Engineer: A tryptophan sits on a strand of this site, among charged side chains. It belongs to an Activator of Hsp90 ATPase-like protein from Actinomycetes, possibly a single domain, and the binder is a nanobody.

Target: MSEVGRTQDVGYEVGVSKTFDATLDRVWQHLVSPAGFGTWVGAGARLPSGRGEQYQADDGTTGELRSLHTGDRIRATCRPPGWTHDTTIQLTVRPAAGDRTTVRLHQEWLADAHEREQQREHWRAVMARLEQDLSIPTTE

Starting nanobody: DVQLQASGGGSVQAGGSLRLSCVASQNLSSGWFVGWYRQVPGSQRERVALINSGVTKYAGSVEGRFTISRDNAKNSIYLQMNNLKPEDSAVYYCRADYDDDYWGQGTQVTVSS

A model of the two together, with the target as the first chain:
């Protein structure tokens, strides 16, 4: 309902999560693939090969890989197009009941509540797009 | 992996100044996100100031009175607090973020009227 702007418990961050009807291995492989990385980070972006290396999407989103733990989480910086400061994003995968997978996106170091709400809408749309990607039956 | 030690707290009368220090166990390049947070008993922590790559942001309640800064030669982060008010009384924590999230142990600031 109402936003918790600069109150004690928010800290200008956003978290969105979604449980996918797909195994953890399938979800992870998609998220790190060129197609999947492009879906959640931005078209044209590719996962950098090492820590400290940068990525850039076609829309101008830029960032730097900060850590990657296979099958667990990816942490990077993210500067959306037109922004004058960086944020951090972390994407985590966890097993869920019925051989499903929960993906959580957490973004921090946002400047204010306006940026937080803008990014919440963005990441919710990303989760919906990932669901479309993962709903396609796997072929060999 | 990274340890942060906060210090510089103490008691001061309203209108006074304090400078908080946070010493890191390793060099924090400009790409690190660094912030100061504060917490009063019974409340959650609130962000007071942040700095990353030369960009600073402040909570509205401290803007114009507090200044965050870094000294890379000393692996230190500072919060200069001027014109202190009783409502600034809290435990102050430094935070640093790069590959993971690191917190200092806190330092008490008490401002008496």
């Amino acid at each position: 309902m109402s936003e918790v702007g600069r109150t004690q418990d928010v800290g200008y961050e956003v978290g969105v999560s979604k449980t996918f009807d797909a195994t953890l291995d399938r979800v992870w492989q998609h998220l790190v693939s060129p197609a999947g990385f492009g879906t959640w980070v931005g078209a044209g972006a590719r996962l950098p090969s090492g820590r400290g290396e940068q990525y850039q999407a076609d829309d101008g989103t830029t960032g730097e890989l900060r850590s990657l733990h296979t099958g667990d989480r990816i942490r990077a910086t993210c500067r959306p197009p037109g922004w004058t400061h960086d944020t951090t994003i972390q994407l985590t995968v966890r097993p869920a009941a019925g051989d499903r997978t929960t993906v959580r996106l957490h973004q921090e170091w946002l400047a204010d509540a306006h940026e937080r709400e803008q990014q919440r809408e963005h990441w919710r749309a990303v989760m919906a797009r990932l669901e479309q990607d993962l709903s396609i039956p796997t072929t060999e | 992996d990274v340890q942060l030690q906060a210090s510089g707290g103490g008691s001061v009368q309203a209108g006074g100044s304090l400078r908080l220090s946070c010493v890191a166990s390793q060099n924090l390049s400009s790409g690190w996100f660094v912030g100061w947070y504060r917490q009063v008993p019974g409340s959650q922590r609130e962000r007071v100031a942040l700095i990353n790559s030369g960009v600073t942001k402040y909570a509205g309640s401290v803007e114009g009175r507090f200044t965050i800064s870094r000294d890379n030669a000393k692996n230190s982060i500072y919060l200069q607090m001027n014109n202190l008010k009783p409502e600034d009384s809290a435990v102050y924590y430094c935070r640093a973020d790069y590959d993971d999230d690191y917190w200092g142990q806190g330092t008490q600031v008490t401002v008496s009227s």

Analyst: That is the target's Trp109. Every structure and binding verdict here is computed, not measured. Numbering runs sequentially along each chain, without an antibody scheme. Each variant swaps a binder residue and is compared with the parent, the best design so far.

Engineer: What about asparagine 52 to glycine, in CDR2?

Analyst: Asn52 only grazes the target's Asp86. The variant is predicted to bind more weakly. Gly52 has no lasting contact, and although the binder's Ser53 gains hydrogen bonds to Asp86, its Phe33 leaves the target's Thr77. Glycine may loosen the loop.

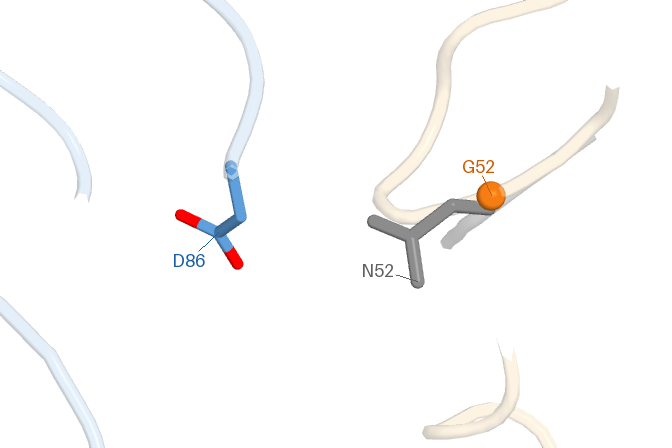
Asparagine 52 to glycine near Asp86, with the old side chain gray, the new orange and target residues blue. These views use one predicted model apiece and draw its polar contacts as dashes; the text counts only contacts that most of the models share.

Engineer: And phenylalanine 33 to histidine, in CDR1?

Analyst: Phe33 lies against the target's Thr77, Asp86, Thr87, Thr88 and Trp109. The swap is computed to be unfavorable. The binder shifts, and histidine hydrogen-bonds to Thr88 but loses Thr77. The new bond apparently cannot replace the larger ring's packing.

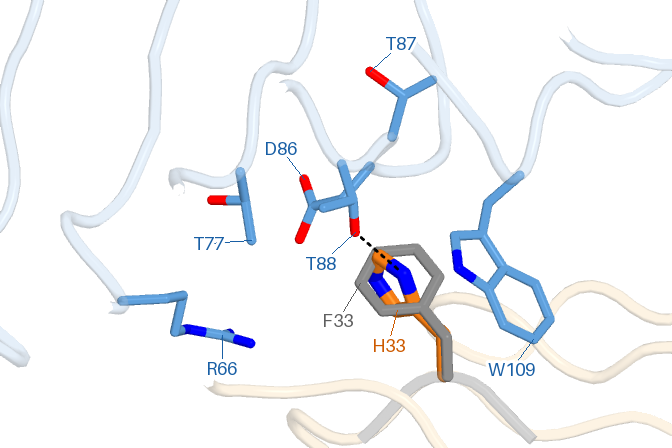
Phenylalanine 33 to histidine, with the target's Thr77, Asp86, Thr88 and Trp109.

Engineer: How does arginine 95 to tryptophan fare in CDR3?

Analyst: Arg95 forms a salt bridge with the target's Glu108 and rests against Trp109. This variant is expected to be a far weaker binder. No reliable placement emerges; lost charge and added bulk could both contribute.

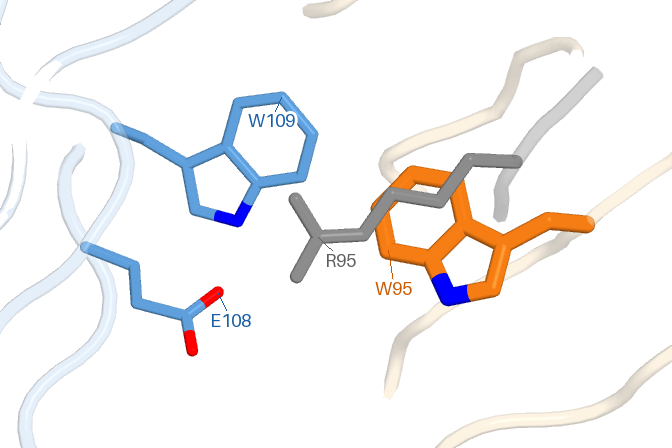
Arginine 95 to tryptophan beside the target's Glu108 and Trp109.

Engineer: Glycine 31 to serine, in CDR1?

Analyst: The Gly31 backbone hydrogen-bonds to the target's Arg66. Serine outperforms it in silico and enters the parent. The bond is unchanged, so contacts don't explain the gain, though serine may steady the loop.

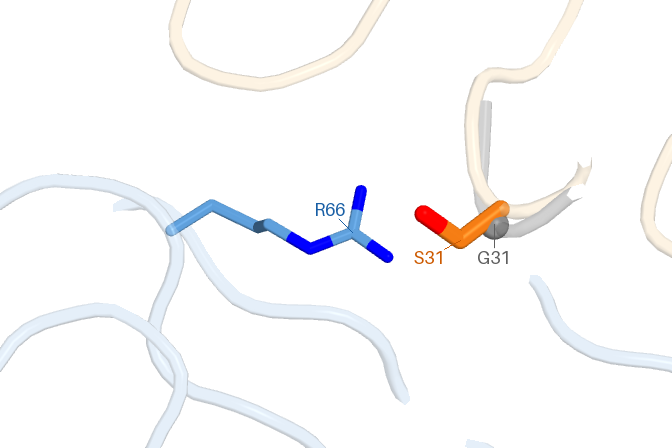
Glycine 31 to serine beside the target's Arg66.

Engineer: Then serine 31 to threonine?

Analyst: Ser31 makes that same backbone bond. Threonine is predicted to bind more weakly. The bond survives and CDR2 gains contacts with the target's Asp86, but the binder's Phe33 loses the target's Thr88. Perhaps a small side chain fits here while a branched one disturbs its neighbors.

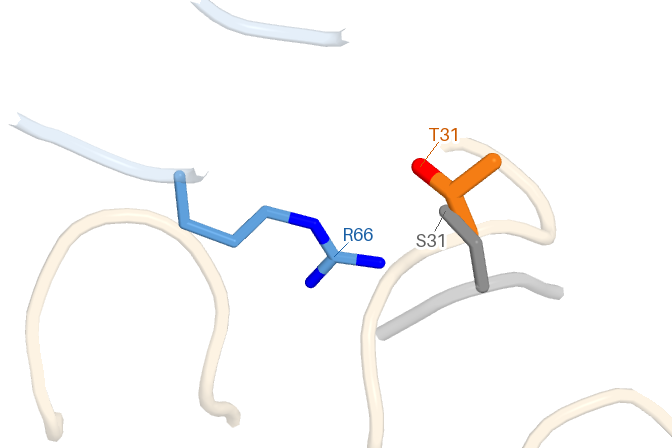
Serine 31 to threonine beside the target's Arg66.

Engineer: What does phenylalanine 33 to isoleucine do?

Analyst: The ring still spans the target's patch from Thr77 to Trp109. The variant underperforms by a wide margin in silico. Isoleucine reaches only Trp109, the binder moves, and Ser31 loses its bond to the target's Arg66. Despite new salt bridges elsewhere, a short, branched hydrophobe seems unable to cover this largely polar patch.

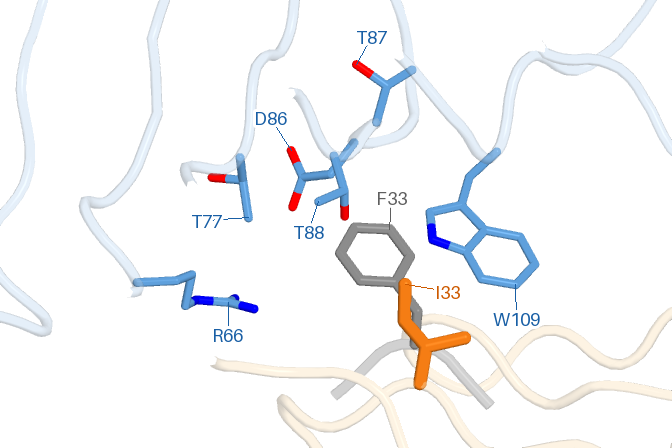
Phenylalanine 33 to isoleucine, with the target's Thr77, Asp86, Thr88 and Trp109.

Engineer: Aspartate 100 to glutamine, in CDR3?

Analyst: In the parent, Asp100 forms a salt bridge with the target's Arg75. The swap is computed to be unfavorable. Neutral glutamine merely brushes Arg75, suggesting that the charge matters.

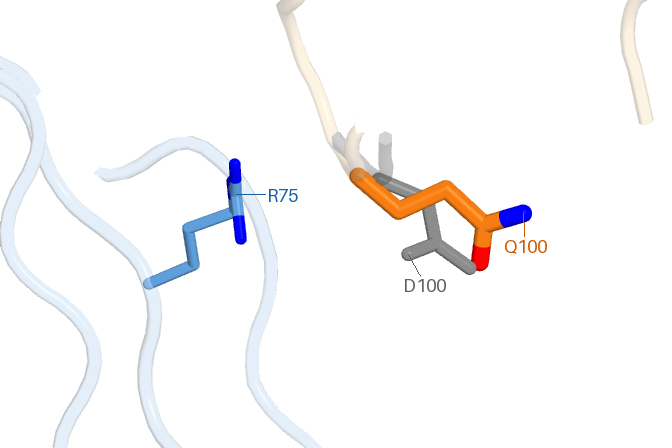
Aspartate 100 to glutamine beside the target's Arg75.

Engineer: And phenylalanine 33 to lysine?

Analyst: Phe33 covers the target's Asp86, Trp109 and nearby threonines. This variant is predicted to bind more tightly and becomes the parent. Lysine lies along Asp86, Thr87 and Trp109 and forms a salt bridge with Asp86, despite the target's positive Arg66 nearby. Its long chain plausibly preserves packing while adding a charge pair that histidine and isoleucine do not make.

The binder also shifts. Its framework Glu46 pairs with the target's Arg6, and its Arg47 meets the target's Val10 and Gly11. Meanwhile, its Ser31 and Lys57 lose the target's Arg66 and Ala111, respectively.

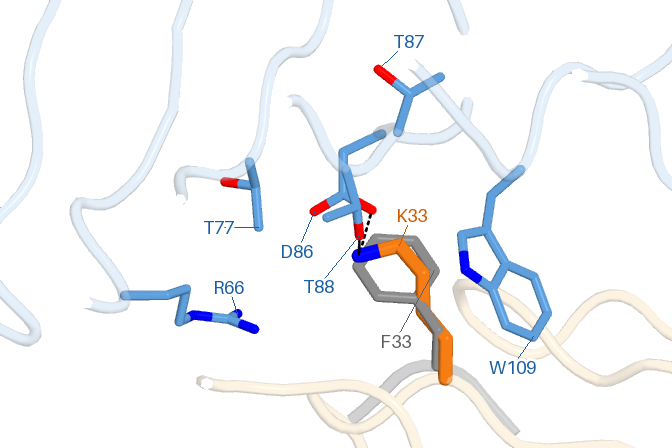
Phenylalanine 33 to lysine, with the target's Arg66, Asp86, Thr87 and Trp109.

Engineer: Serine 53 to glycine, in CDR2?

Analyst: Ser53 rests against the target's His85. Predicted binding is about the same, so the parent keeps serine. Glycine makes no steady contact and the binder's Glu46 bridge disappears, so neither interaction seems essential alone.

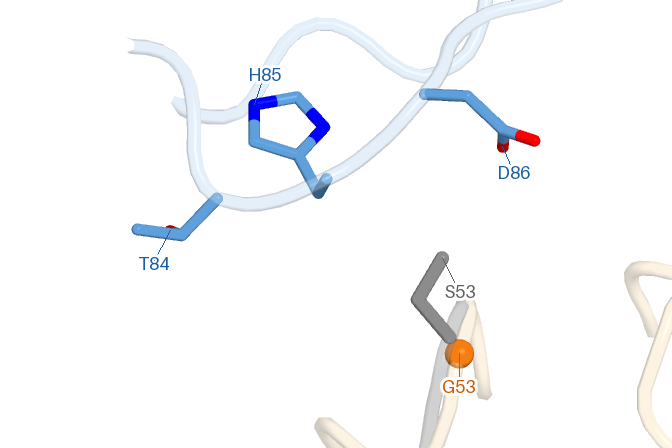
Serine 53 to glycine near the target's Thr84, His85 and Asp86.

Engineer: What about aspartate 97 to asparagine, in CDR3?

Analyst: Asp97 pairs with the target's Arg75 and both touches and hydrogen-bonds to Thr88 and Trp109, with the like-charged Glu108 close by. The variant is expected to be a much weaker binder. Its position on the target becomes uncertain. Asparagine has nearly the same shape, which points to the carboxylate as the requirement.

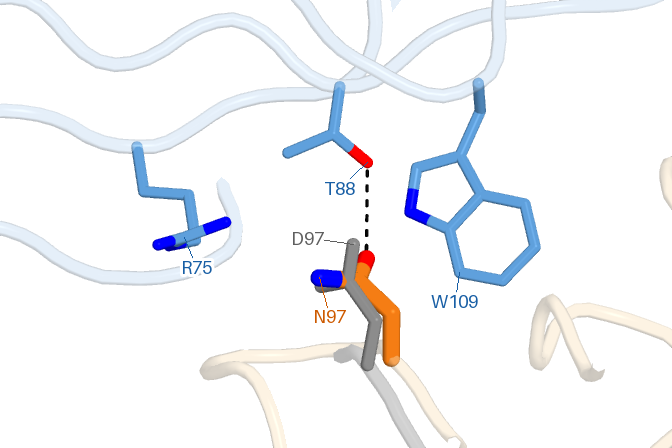
Aspartate 97 to asparagine, with the target's Arg75, Thr88 and Trp109.

Engineer: Serine 53 to tyrosine?

Analyst: Ser53 again starts against the target's His85. The swap is computed to be strongly unfavorable. Tyrosine hydrogen-bonds to the target's Arg66 and touches Asp86, but the binder's Glu46 and Arg47 lose their polar links to the target's Arg6, Gly11 and Glu13. Since glycine is tolerated, bulk is the likely problem.

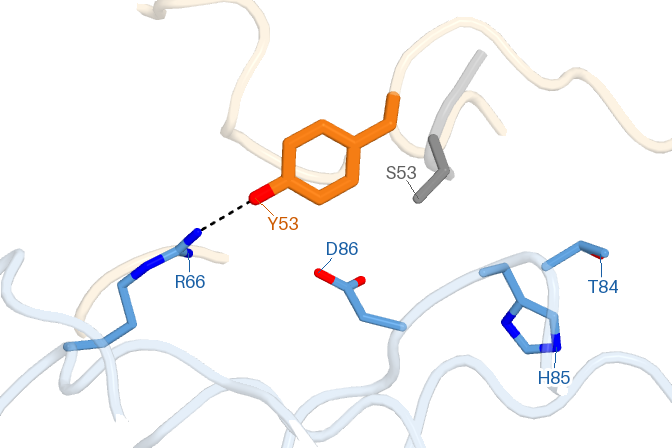
Serine 53 to tyrosine, with the target's Arg66, His85 and Asp86.

Engineer: How about leucine 50 to aspartate, in CDR2?

Analyst: Leu50 nestles against the target's Val10 and Trp109. Aspartate underperforms in silico. It keeps Trp109 but loses Val10, and those same framework links go. A charge probably suits this greasy spot poorly.

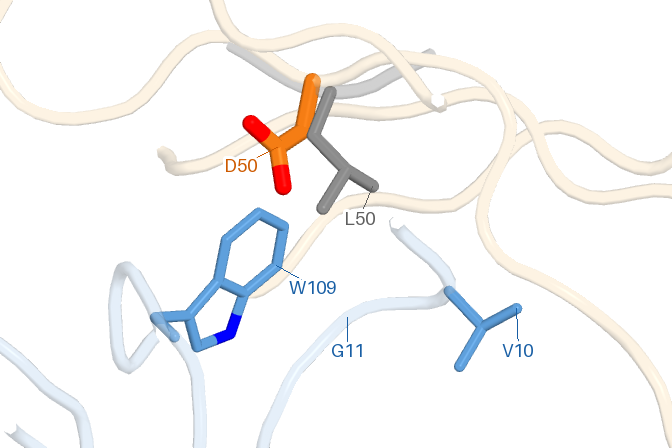
Leucine 50 to aspartate, with the target's Val10, Gly11 and Trp109.

Engineer: And aspartate 97 to lysine?

Analyst: Asp97 ties together the target's Arg75, Thr88 and Trp109. The variant is predicted to bind far more weakly, and no trustworthy arrangement appears. Lysine could complement the target's Glu108, but like asparagine it removes the carboxylate, and it would presumably repel Arg75.

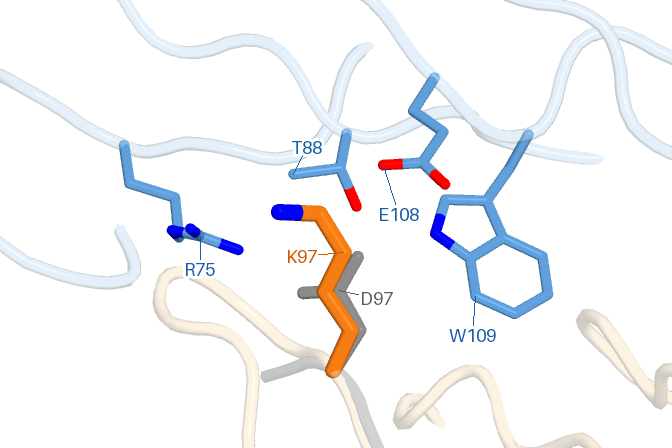
Aspartate 97 to lysine, overlaid on the parent's pose, with the target's Arg75, Thr88, Glu108 and Trp109.

Engineer: Isoleucine 51 to alanine, in CDR2?

Analyst: Ile51 hardly meets the target's Trp109. The variant is expected to be a weaker binder. Alanine has no lasting contact, and the binder's Glu46 and Arg47 lose their salt bridges, although Arg47 finds other backbone partners. Isoleucine may support the loop from within.

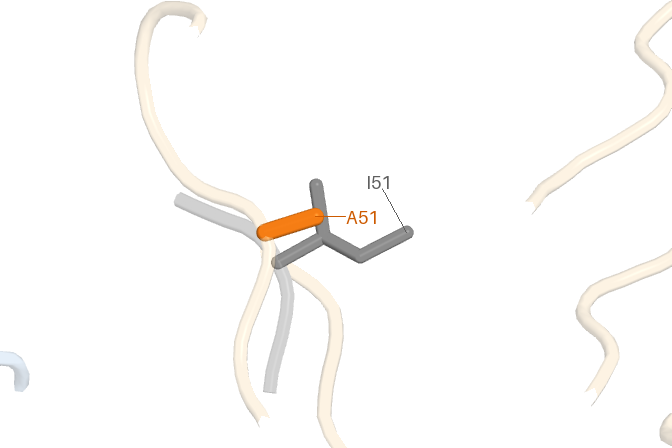
Isoleucine 51 to alanine, with no target residue close enough to draw.

Engineer: What happens with alanine 59 to tryptophan, in CDR2?

Analyst: Ala59 skims the target's Asp9 and Val10. The swap is computed to be highly unfavorable. Tryptophan finds no steady contact, the binder shifts, and the Glu46 and Arg47 salt bridges vanish. There may be too little room for the ring.

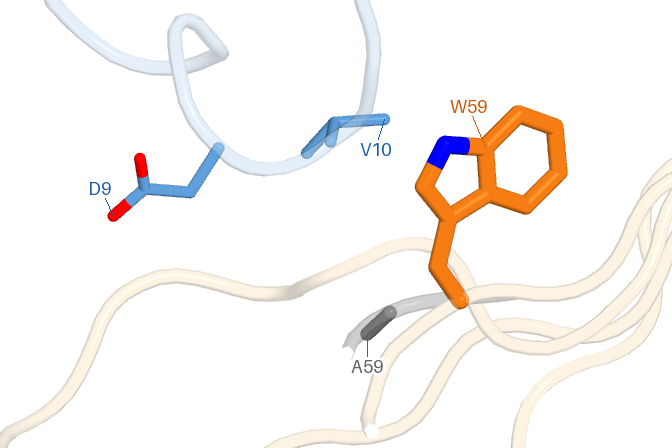
Alanine 59 to tryptophan near the target's Asp9 and Val10.

Engineer: Aspartate 99 to proline, in CDR3?

Analyst: Asp99 leans on the target's Arg66, and its backbone hydrogen-bonds to Ser67. Proline underperforms severely in silico, leaving no dependable model of the complex. It lacks a backbone NH and restricts the loop's shape, either of which could break that bond; the lost charge may matter too.

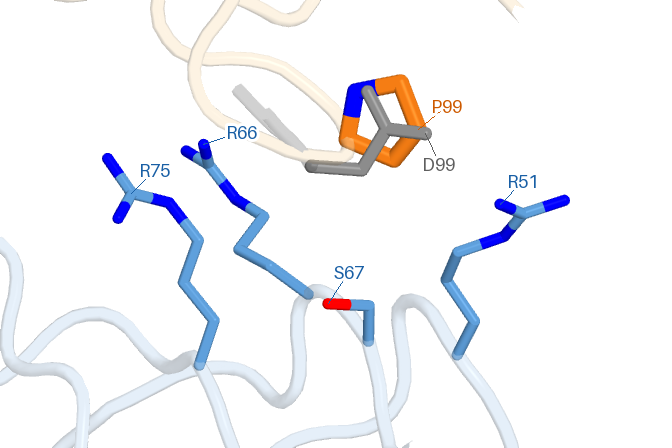
Aspartate 99 to proline, with the target's Arg66, Ser67 and Arg75.

Engineer: Which design comes out best overall?

Analyst: The one carrying glycine 31 to serine and phenylalanine 33 to lysine. It is predicted to bind far more tightly than the starting nanobody, with a confidently modelled interface.

Final nanobody: DVQLQASGGGSVQAGGSLRLSCVASQNLSSSWKVGWYRQVPGSQRERVALINSGVTKYAGSVEGRFTISRDNAKNSIYLQMNNLKPEDSAVYYCRADYDDDYWGQGTQVTVSS

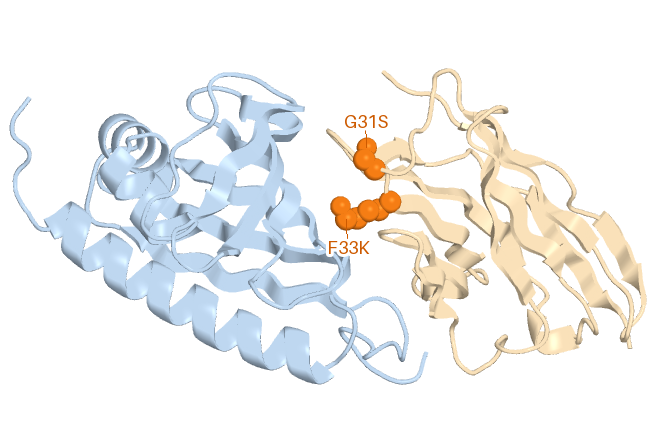
The final complex, with the target pale blue, the binder pale orange and the changed side chains as orange spheres.

Engineer: So what does this target want from a binder?

Analyst: The predictions favor matched charges around its Trp109. In CDR3, that means Asp97 and Asp100 facing the target's Arg75, Arg95 facing its Glu108, and a position 99 backbone free to bond with its Ser67. In CDR1, they favor Lys33 reaching the target's Asp86, with serine at 31. In CDR2, they favor hydrophobic Leu50 against the target's Val10 and Trp109, with Ile51 and Asn52 retained and small residues at 53 and 59.

The binder's Glu46 and Arg47 extend the modelled interface to the target's Arg6 and Glu13, though neither is swapped directly. The predictions argue against removing the charges at binder positions 95, 97 and 100, branching at 31 or 33, an acid at 50, large rings at 53 or 59, and proline at 99.